# A minibinder against a Bacillales DUF2487 domain-containing protein

The surface that the binder covers on this DUF2487 domain-containing protein from Bacillales centres on a strand and the loop after it, which offer tryptophan, proline and isoleucine side chains. It extends to a helix of mixed polar and nonpolar character and to a patch bearing aspartate, valine and lysine. The 83-residue minibinder meets it with four strands and several loops.

Target sequence: MKWNPQDVEVYLQSKEYVDTAVIPLLPVAFDSEMGQAAAMSEFITLVTGQLERQFKGRILLLPGFSYLKIVEEENTFTNLLDWETQLKSNGFKHIFYLTSDVFWKPFDDRLSGSLIWIPSIPLETMQESMKISVVESQVKQMINLFTREWHEKE

Starting binder sequence: DKVENVRLIFADDVMKEFLFEADGKGYLLVVIDDEGERRFFVYPMLDDGNSFSNVPDEVSEDAGQQVWDEHKDLTEDDAEDDQ

Computed backbone of the complex, before any changes:
């Protein structure tokens, strides 16, 4: 399920089956870090988009959580906690945060959802066929992690 | 320059991921091998001992190639998931 009116209507009729939320964590920066932040956000967006296609009946892919890298870290974390609180109160049994940003690592054990770090691969340096293959390999890794997490909490 | 303690953590037809050490520092190596084109991305472990740099180095063939030459035959069944 994606964040659009059509999929949301289906989700509302099928809440007992769609028990997993996926939140892409999308960094925003300016000046010297702007290119890196954009590349990380593109990579995460492509991976989570393809991951949703693999698990359409079980996951809701939320809009990306965009965050300014210059904002005080605790404030950024507190805003993500508000999302987590809402998701939990709405019956999501599993919450996955996908990031390539090491910024989130100190907050890992302060989230009840699962923070998944994946290495950001510079897709802009690759031919289109290699980009596709790299994204598919990352999705395969995420499928393995999601499957493991789902089994451990069963 | 001496590569030690290599562990495979992911493998498929296109990508392999290794943890390794060199000169007392930890690294993540991502090898992409697609249709005869091979790329090596190295992510140094940060000083906290638990996380890797956001920015890869597309590094010298020396270290990346050594890990690849010695471990390229490892498969998903050989991957370690401890840590």
């Amino acid at each position: 399920m994606k964040w659009n009116p059509q999929d949301v209507e289906v989700y509302l009729q099928s809440k007992e089956y769609v028990d997993t939320a996926v939140i892409p964590l999308l960094p925003v920066a300016f000046d010297s870090e702007m290119g890196q932040a954009a590349a990380m956000s593109e990579f995460i967006t492509l991976v989570t988009g393809q991951l949703e296609r693999q698990f359409k009946g079980r996951i809701l892919l939320l809009p990306g959580f965009s965050y300014l890298k210059i904002v005080e870290e605790e404030n950024t974390f507190t805003n993500l906690l508000d999302w987590e609180t809402q998701l939990k109160s709405n019956g999501f049994k599993h919450i996955f945060y996908l990031t390539s940003d090491v910024f989130w690592k100190p907050f890992d054990d302060r989230l009840s959802g699962s923070l998944i770090w994946i290495p950001s691969i510079p897709l802009e340096t690759m031919q289109e066929s290699m980009k596709i293959s790299v994204v598919e390999s990352q999705v395969k890794q995420m499928i393995n992690l999601f499957t493991r997490e789902w089994h451990e909490k069963e | 320059d001496k590569v030690e303690n290599v562990r495979l953590i992911f493998a498929d037809d296109v990508m392999k991921e290794f943890l390794f050490e060199a000169d007392g520092k930890g690294y993540l190596l991502v090898v992409i091998d697609d249709e005869g084109e091979r790329r090596f991305f190295v992510y140094p472990m940060l000083d906290d001992g638990n996380s890797f740099s956001n920015v890869p180095d597309e590094v010298s063939e020396d270290a990346g190639q050594q890990v690849w030459d010695e471990h390229k035959d490892l498969t998903e069944d050989d991957a370690e998931d401890d840590q």

All structures and outcomes here come from computational prediction, and binding has not been measured. Each round makes substitutions in the template, the best design so far.

## The target helix and central strand

Round 1 makes Glu17Asp, which is predicted to be neutral, so the template stays. The shorter acid on the binder's second strand still hydrogen-bonds to target Gln141, suggesting some latitude in length.

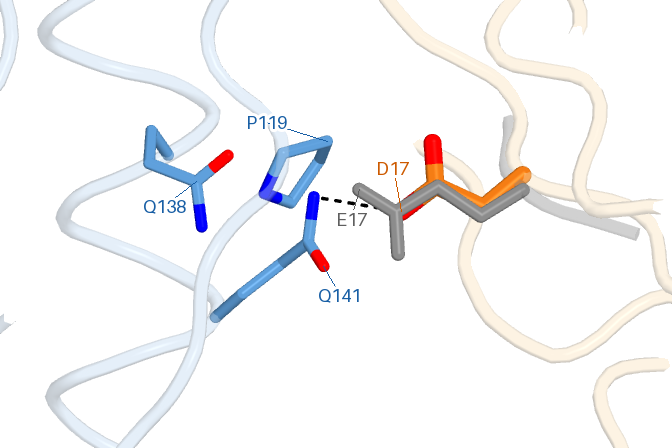
Glu17Asp near target Gln138 and Gln141, with the old side chain gray, the new one orange and target residues blue. The close-ups each come from a single predicted structure, whose polar contacts are dashed; some don't hold up in repeat predictions, and the text doesn't count them.

In round 2, Ile32Asn + Asp34Ala + Asn54Gly scores far below the template. Beforehand, binder Ile32 rests on target Ile121, Met130 and Val134, Asp34 hydrogen-bonds to target Ser133, and Asn54 bonds to target Asp101 and the Val102 backbone. The variant cannot be placed reliably, so its contacts are unknown. Removing nonpolar packing and hydrogen-bonding groups together is a plausible cause.

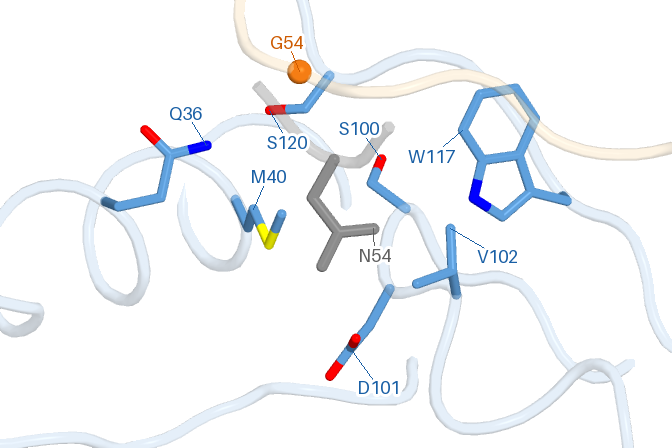
Asn54Gly near target Met40, Asp101 and Val102.

Asp12Gln + Met15Ser + Ser51Glu, in round 3, is expected to reduce affinity. Binder Gln12 lacks the aspartate's hydrogen bond to target Ser137. Where Met15 lies against target Val134 and Ser137, the small serine only grazes Ser137 and Gln138. Position 51 still touches target Lys105, but binder Glu17 and Phe52 lose their partners. Thinner contact along the helix may explain the decline.

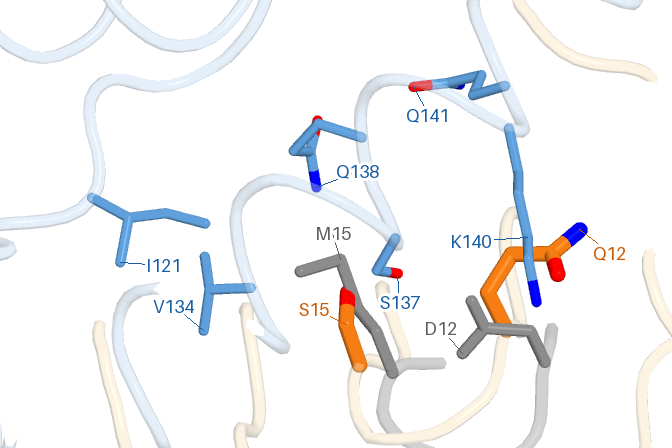
Met15Ser and Asp12Gln near target Val134, Ser137 and Lys140.

Round 4 brings Leu28Trp + Val30Leu + Glu76Asp and is predicted to impair binding. On the binder's third strand, Trp28 keeps target Pro119 but loses Trp117, while position 30 shifts from target Pro119 to Ile121. Position 76 has no lasting contact either way. The larger pair may fit this surface poorly, and binder Asn54 also trades its bond to the target Val102 backbone for one to Ser100.

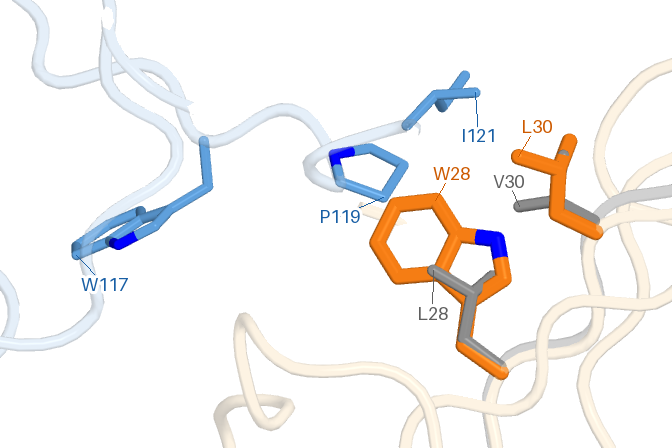
Leu28Trp and Val30Leu with target Trp117, Pro119 and Ile121.

## The binder helix and the Trp117 and Lys105 sites of the target

Val59Ala, in round 5, is predicted to stabilize the complex, and this variant replaces the starting design as template. Neither side chain at this position in the binder helix holds a target contact, so the interface does not explain the gain.

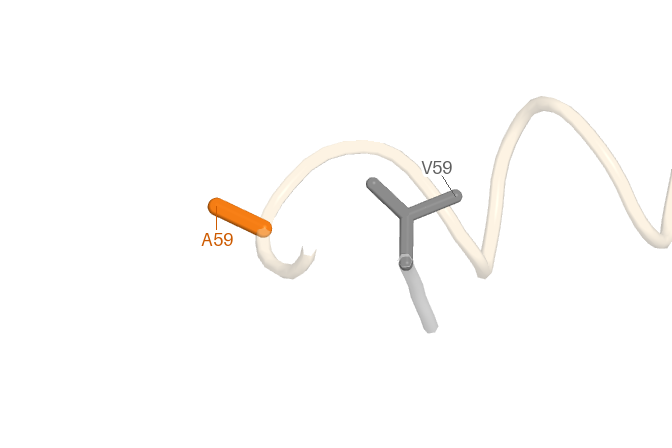
Val59Ala, with the old binder laid onto the new pose and no target residue close enough to draw.

Round 6 tries Leu28Phe, which scores level with the template and is not kept. Like leucine, phenylalanine touches both target Trp117 and Pro119. An aromatic ring therefore seems acceptable here when it preserves that packing.

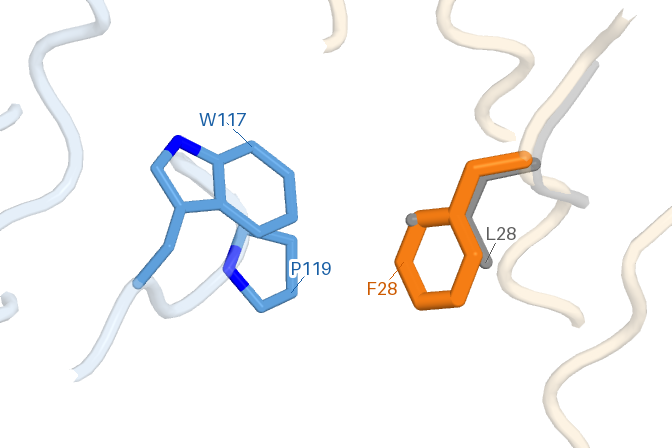
Leu28Phe beside target Trp117 and Pro119.

In round 7, Asn50Glu + Ala63Leu + Asp82Tyr is expected to enhance affinity, and all three enter the template. Binder Asn50 only brushes target Lys105, whereas the longer, negatively charged glutamate lies against it and forms a salt bridge. Positions 63 and 82 show no steady target contact before or after. The charge pair is the likeliest explanation, although it is never tested alone.

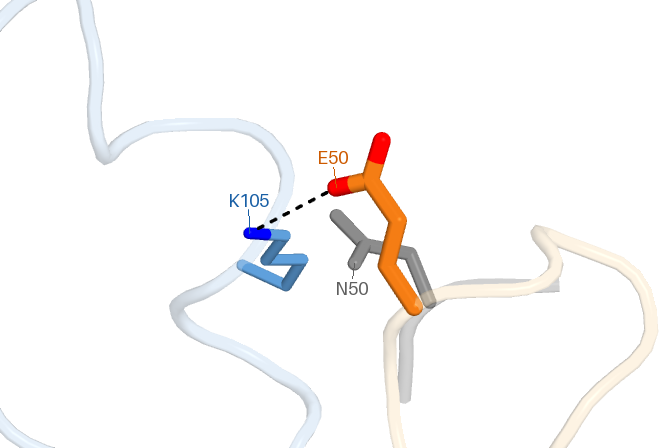
Asn50Glu beside target Lys105.

No real change is predicted for Ser60Tyr in round 8, and the template keeps serine. This position in the binder helix does not engage the target, even with a large ring.

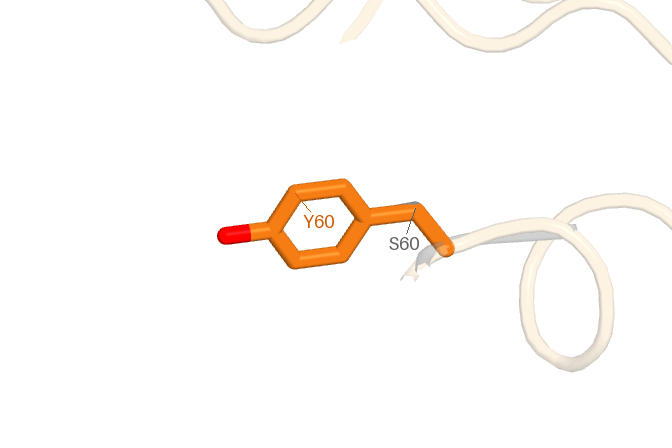
Ser60Tyr, with no target residue close enough to draw.

## The target helix and the loop before it

Round 9 combines Phe10Leu + Asp12Glu + Phe52Tyr and is predicted to be deleterious. Binder positions 10 and 52 still touch target Gln141 and Trp117, respectively. Asp12 hydrogen-bonds to target Ser137 and pairs with Lys140; the longer Glu12 instead bonds to Ser137 through its backbone and reaches target Asn144, leaving Lys140 to binder Asp13. Binder Met15 loses target Val134, and Glu17 its bond to target Gln141, which suggests a poorer seat on the helix.

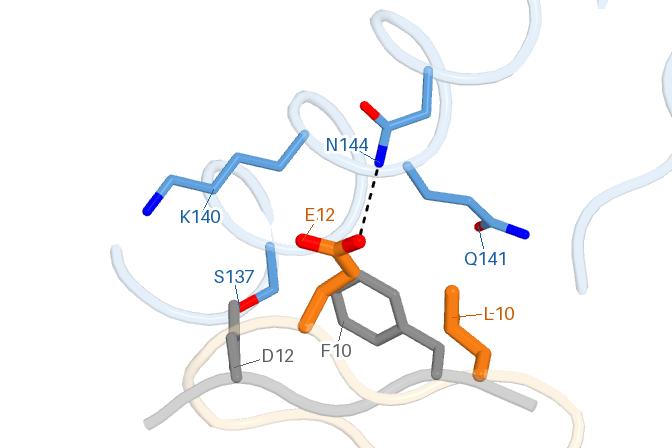
Asp12Glu and Phe10Leu near target Ser137, Lys140, Gln141 and Asn144.

Asp33Asn, in round 10, scores about the same as the template and is set aside. The aspartate has no regular partner, and the amide merely skims target Met130. Neighbouring packing rearranges and binder Asp34 loses its hydrogen bond to target Ser133, so that bond appears replaceable.

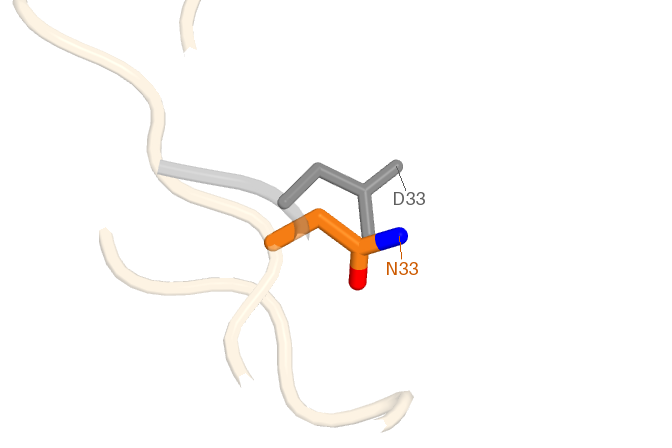
Asp33Asn, with no target residue within drawing range.

Round 11, Phe41Trp + Leu46Trp + Gln83Asp, is predicted to destabilize the complex severely. On the binder's fourth strand, Phe41 covers target Ile121, Pro122 and Met126, but tryptophan misses Met126. Trp46 retains target Val102, while binder Leu28 parts from target Trp117. Terminal Asp83 turns a glancing contact with target Arg148 into a salt bridge. The bulky rings may disturb the packing more than this charge pair can repay.

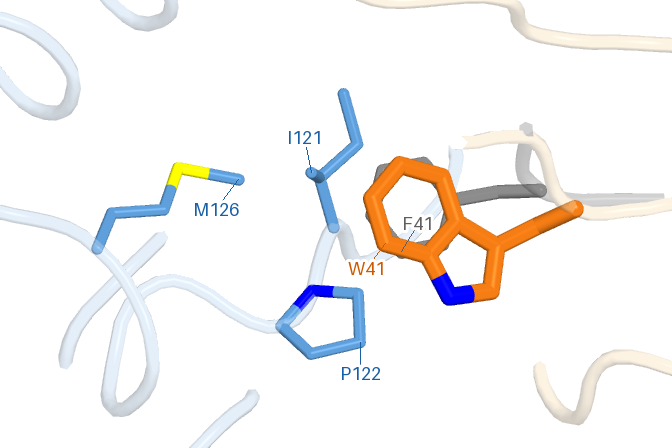
Phe41Trp with target Ile121, Pro122 and Met126.

Asp1Asn + Glu17Gln + Leu29Ala, in round 12, is predicted to improve binding and becomes the template. Binder Gln17 keeps the hydrogen bond to target Gln141, which evidently needs no charge. Positions 1 and 29 remain without steady target contacts, and binder Asp12 adds packing against target Ser137. These small differences neither clearly explain the gain nor single out a substitution.

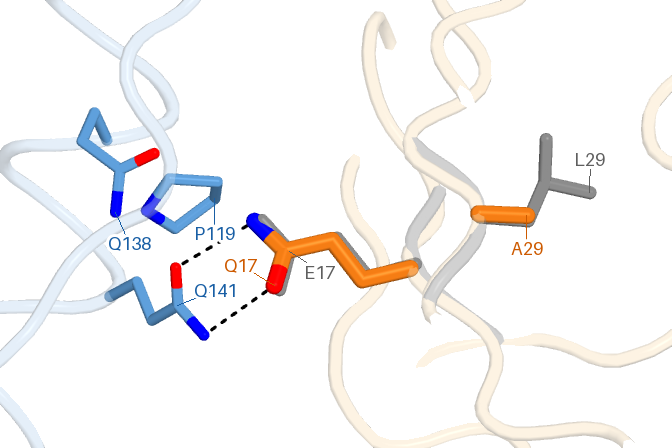
Glu17Gln and Leu29Ala with target Pro119, Gln138 and Gln141.

In round 13, Phe10His + Tyr43His + Glu76Leu is expected to reduce affinity sharply. Binder His10 stays against target Lys140 and Gln141 and now hydrogen-bonds to Ser137. His43 retains the tyrosine's contact with target Pro119 and its bond to the Ser120 backbone, while position 76 stays unengaged. Elsewhere, binder Asp12 loses its packing on target Lys140, and Ile32 and Glu37 leave target Met130. Smaller, more polar rings may cover these surfaces less well despite their hydrogen bonds.

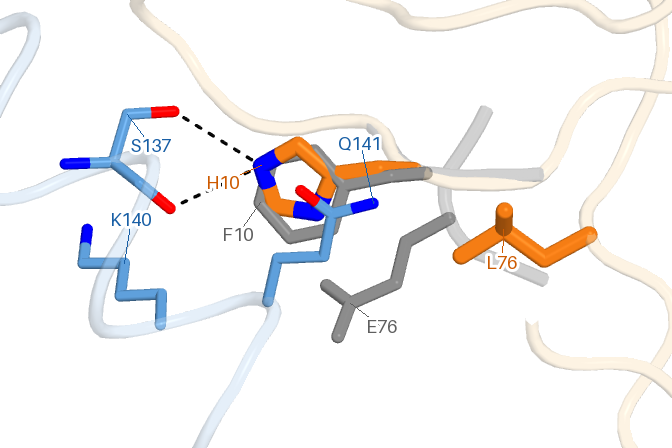
Phe10His and Glu76Leu, shown with target Ser137, Lys140 and Gln141.

## The binder's strands and loops

Round 14 makes Leu19Val, with a neutral prediction that leaves the template unchanged. Neither nonpolar side chain at this second-strand position has a settled target contact.

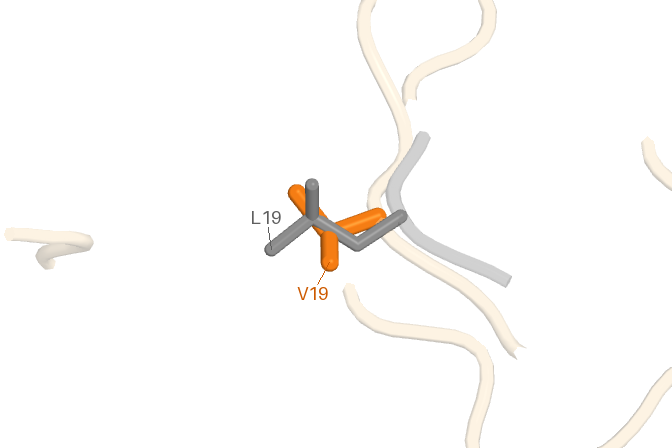
Leu19Val, with no target residue near enough to show.

Phe18Tyr, in round 15, scores on a par with the template and is not adopted. The ring has no consistent target partner, with or without the hydroxyl.

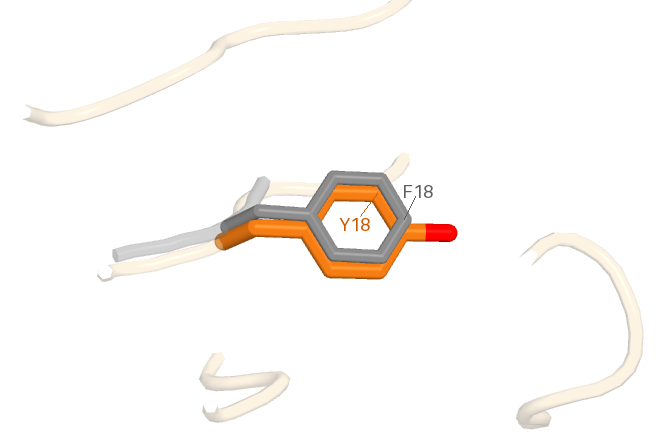
Phe18Tyr, with no target residue close enough to draw.

For Asp33Asn + Arg39Leu + Phe40Tyr in round 16, predicted binding is about unchanged, and the template stands. Binder Leu39 gives up the arginine's hydrogen bond to target Thr125 but keeps Met130 and adds Met126. Positions 33 and 40 stay out of regular contact. Nonpolar packing against the methionines may offset the missing bond.

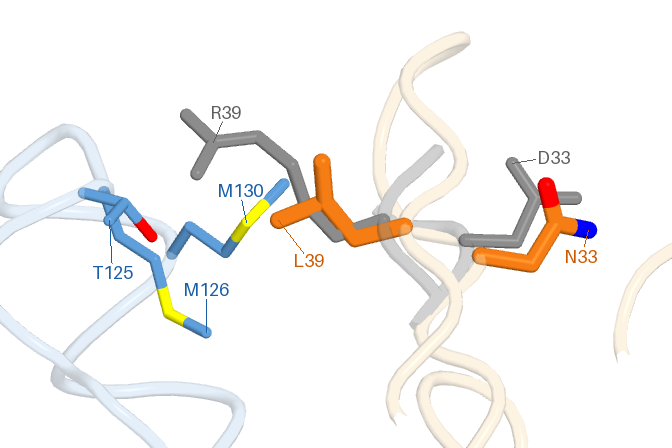
Arg39Leu and Asp33Asn with target Thr125, Met126 and Met130.

Round 17 introduces Asn54His + Glu76Trp + Tyr82Glu and is predicted to impair binding greatly. Binder Asn54 nestles against target Met40, Asp101 and Val102, bonding to Asp101 and the Val102 backbone, whereas histidine touches only Met40. Glu82 lacks the backbone hydrogen bond that Tyr82 makes to target Arg148 in this template, and position 76 remains unengaged. Packing on target Met130 also thins. The ring probably cannot reproduce the amide's geometry, though the other substitutions may contribute.

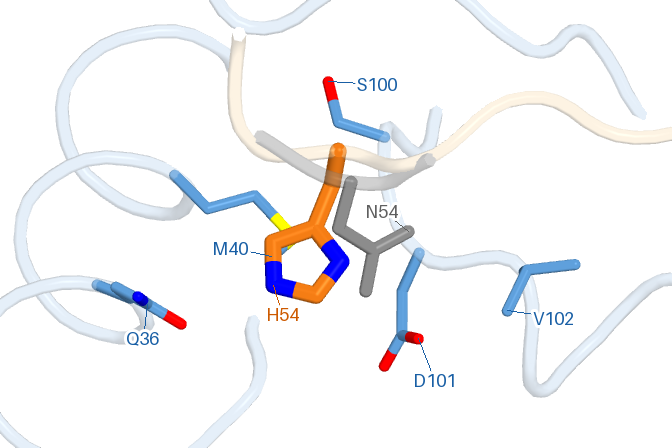
Asn54His near target Met40, Asp101 and Val102.

## The whole interface

The best design is the round 12 template, which scores far above the start. It carries Asp1Asn + Glu17Gln + Leu29Ala + Asn50Glu + Val59Ala + Ala63Leu + Asp82Tyr, and its interface is modelled with confidence.

Final binder sequence: NKVENVRLIFADDVMKQFLFEADGKGYLAVVIDDEGERRFFVYPMLDDGESFSNVPDEASEDLGQQVWDEHKDLTEDDAEDYQ

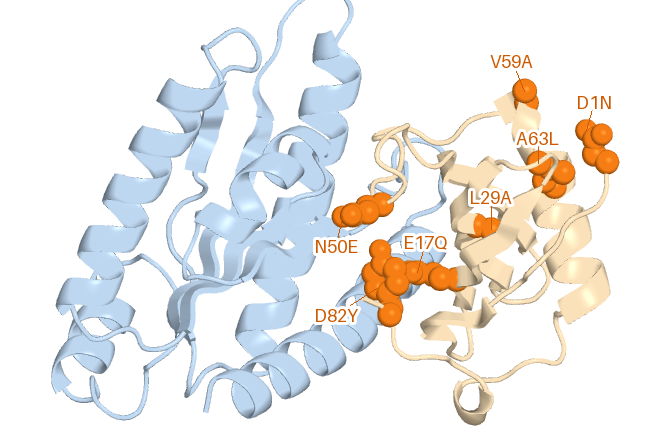
The final complex, with the target pale blue, the binder pale orange and side chains that differ from the start as orange spheres.

The predictions favor a nonpolar binder face over the target stretch from Trp117 to Val134: leucine or phenylalanine at 28, with Met15, Val30, Ile32, Phe41 and Tyr43. Along the polar part of the target helix, they favor Phe10, the short acid Asp12 and a hydrogen-bonding side chain at 17, charged or not. In the binder loops, they favor the compact amide Asn54 for target Asp101 and Val102, and glutamate at 50 for target Lys105. Alanine at 59 is preferred for reasons the contacts do not reveal.

The changes to avoid are inferred from combined substitutions, so each is a caution: tryptophan at binder positions 28, 41 or 46, histidine at 10 or 43, small polar residues at 15 or 32, a longer side chain at 12, and glycine or histidine in place of Asn54.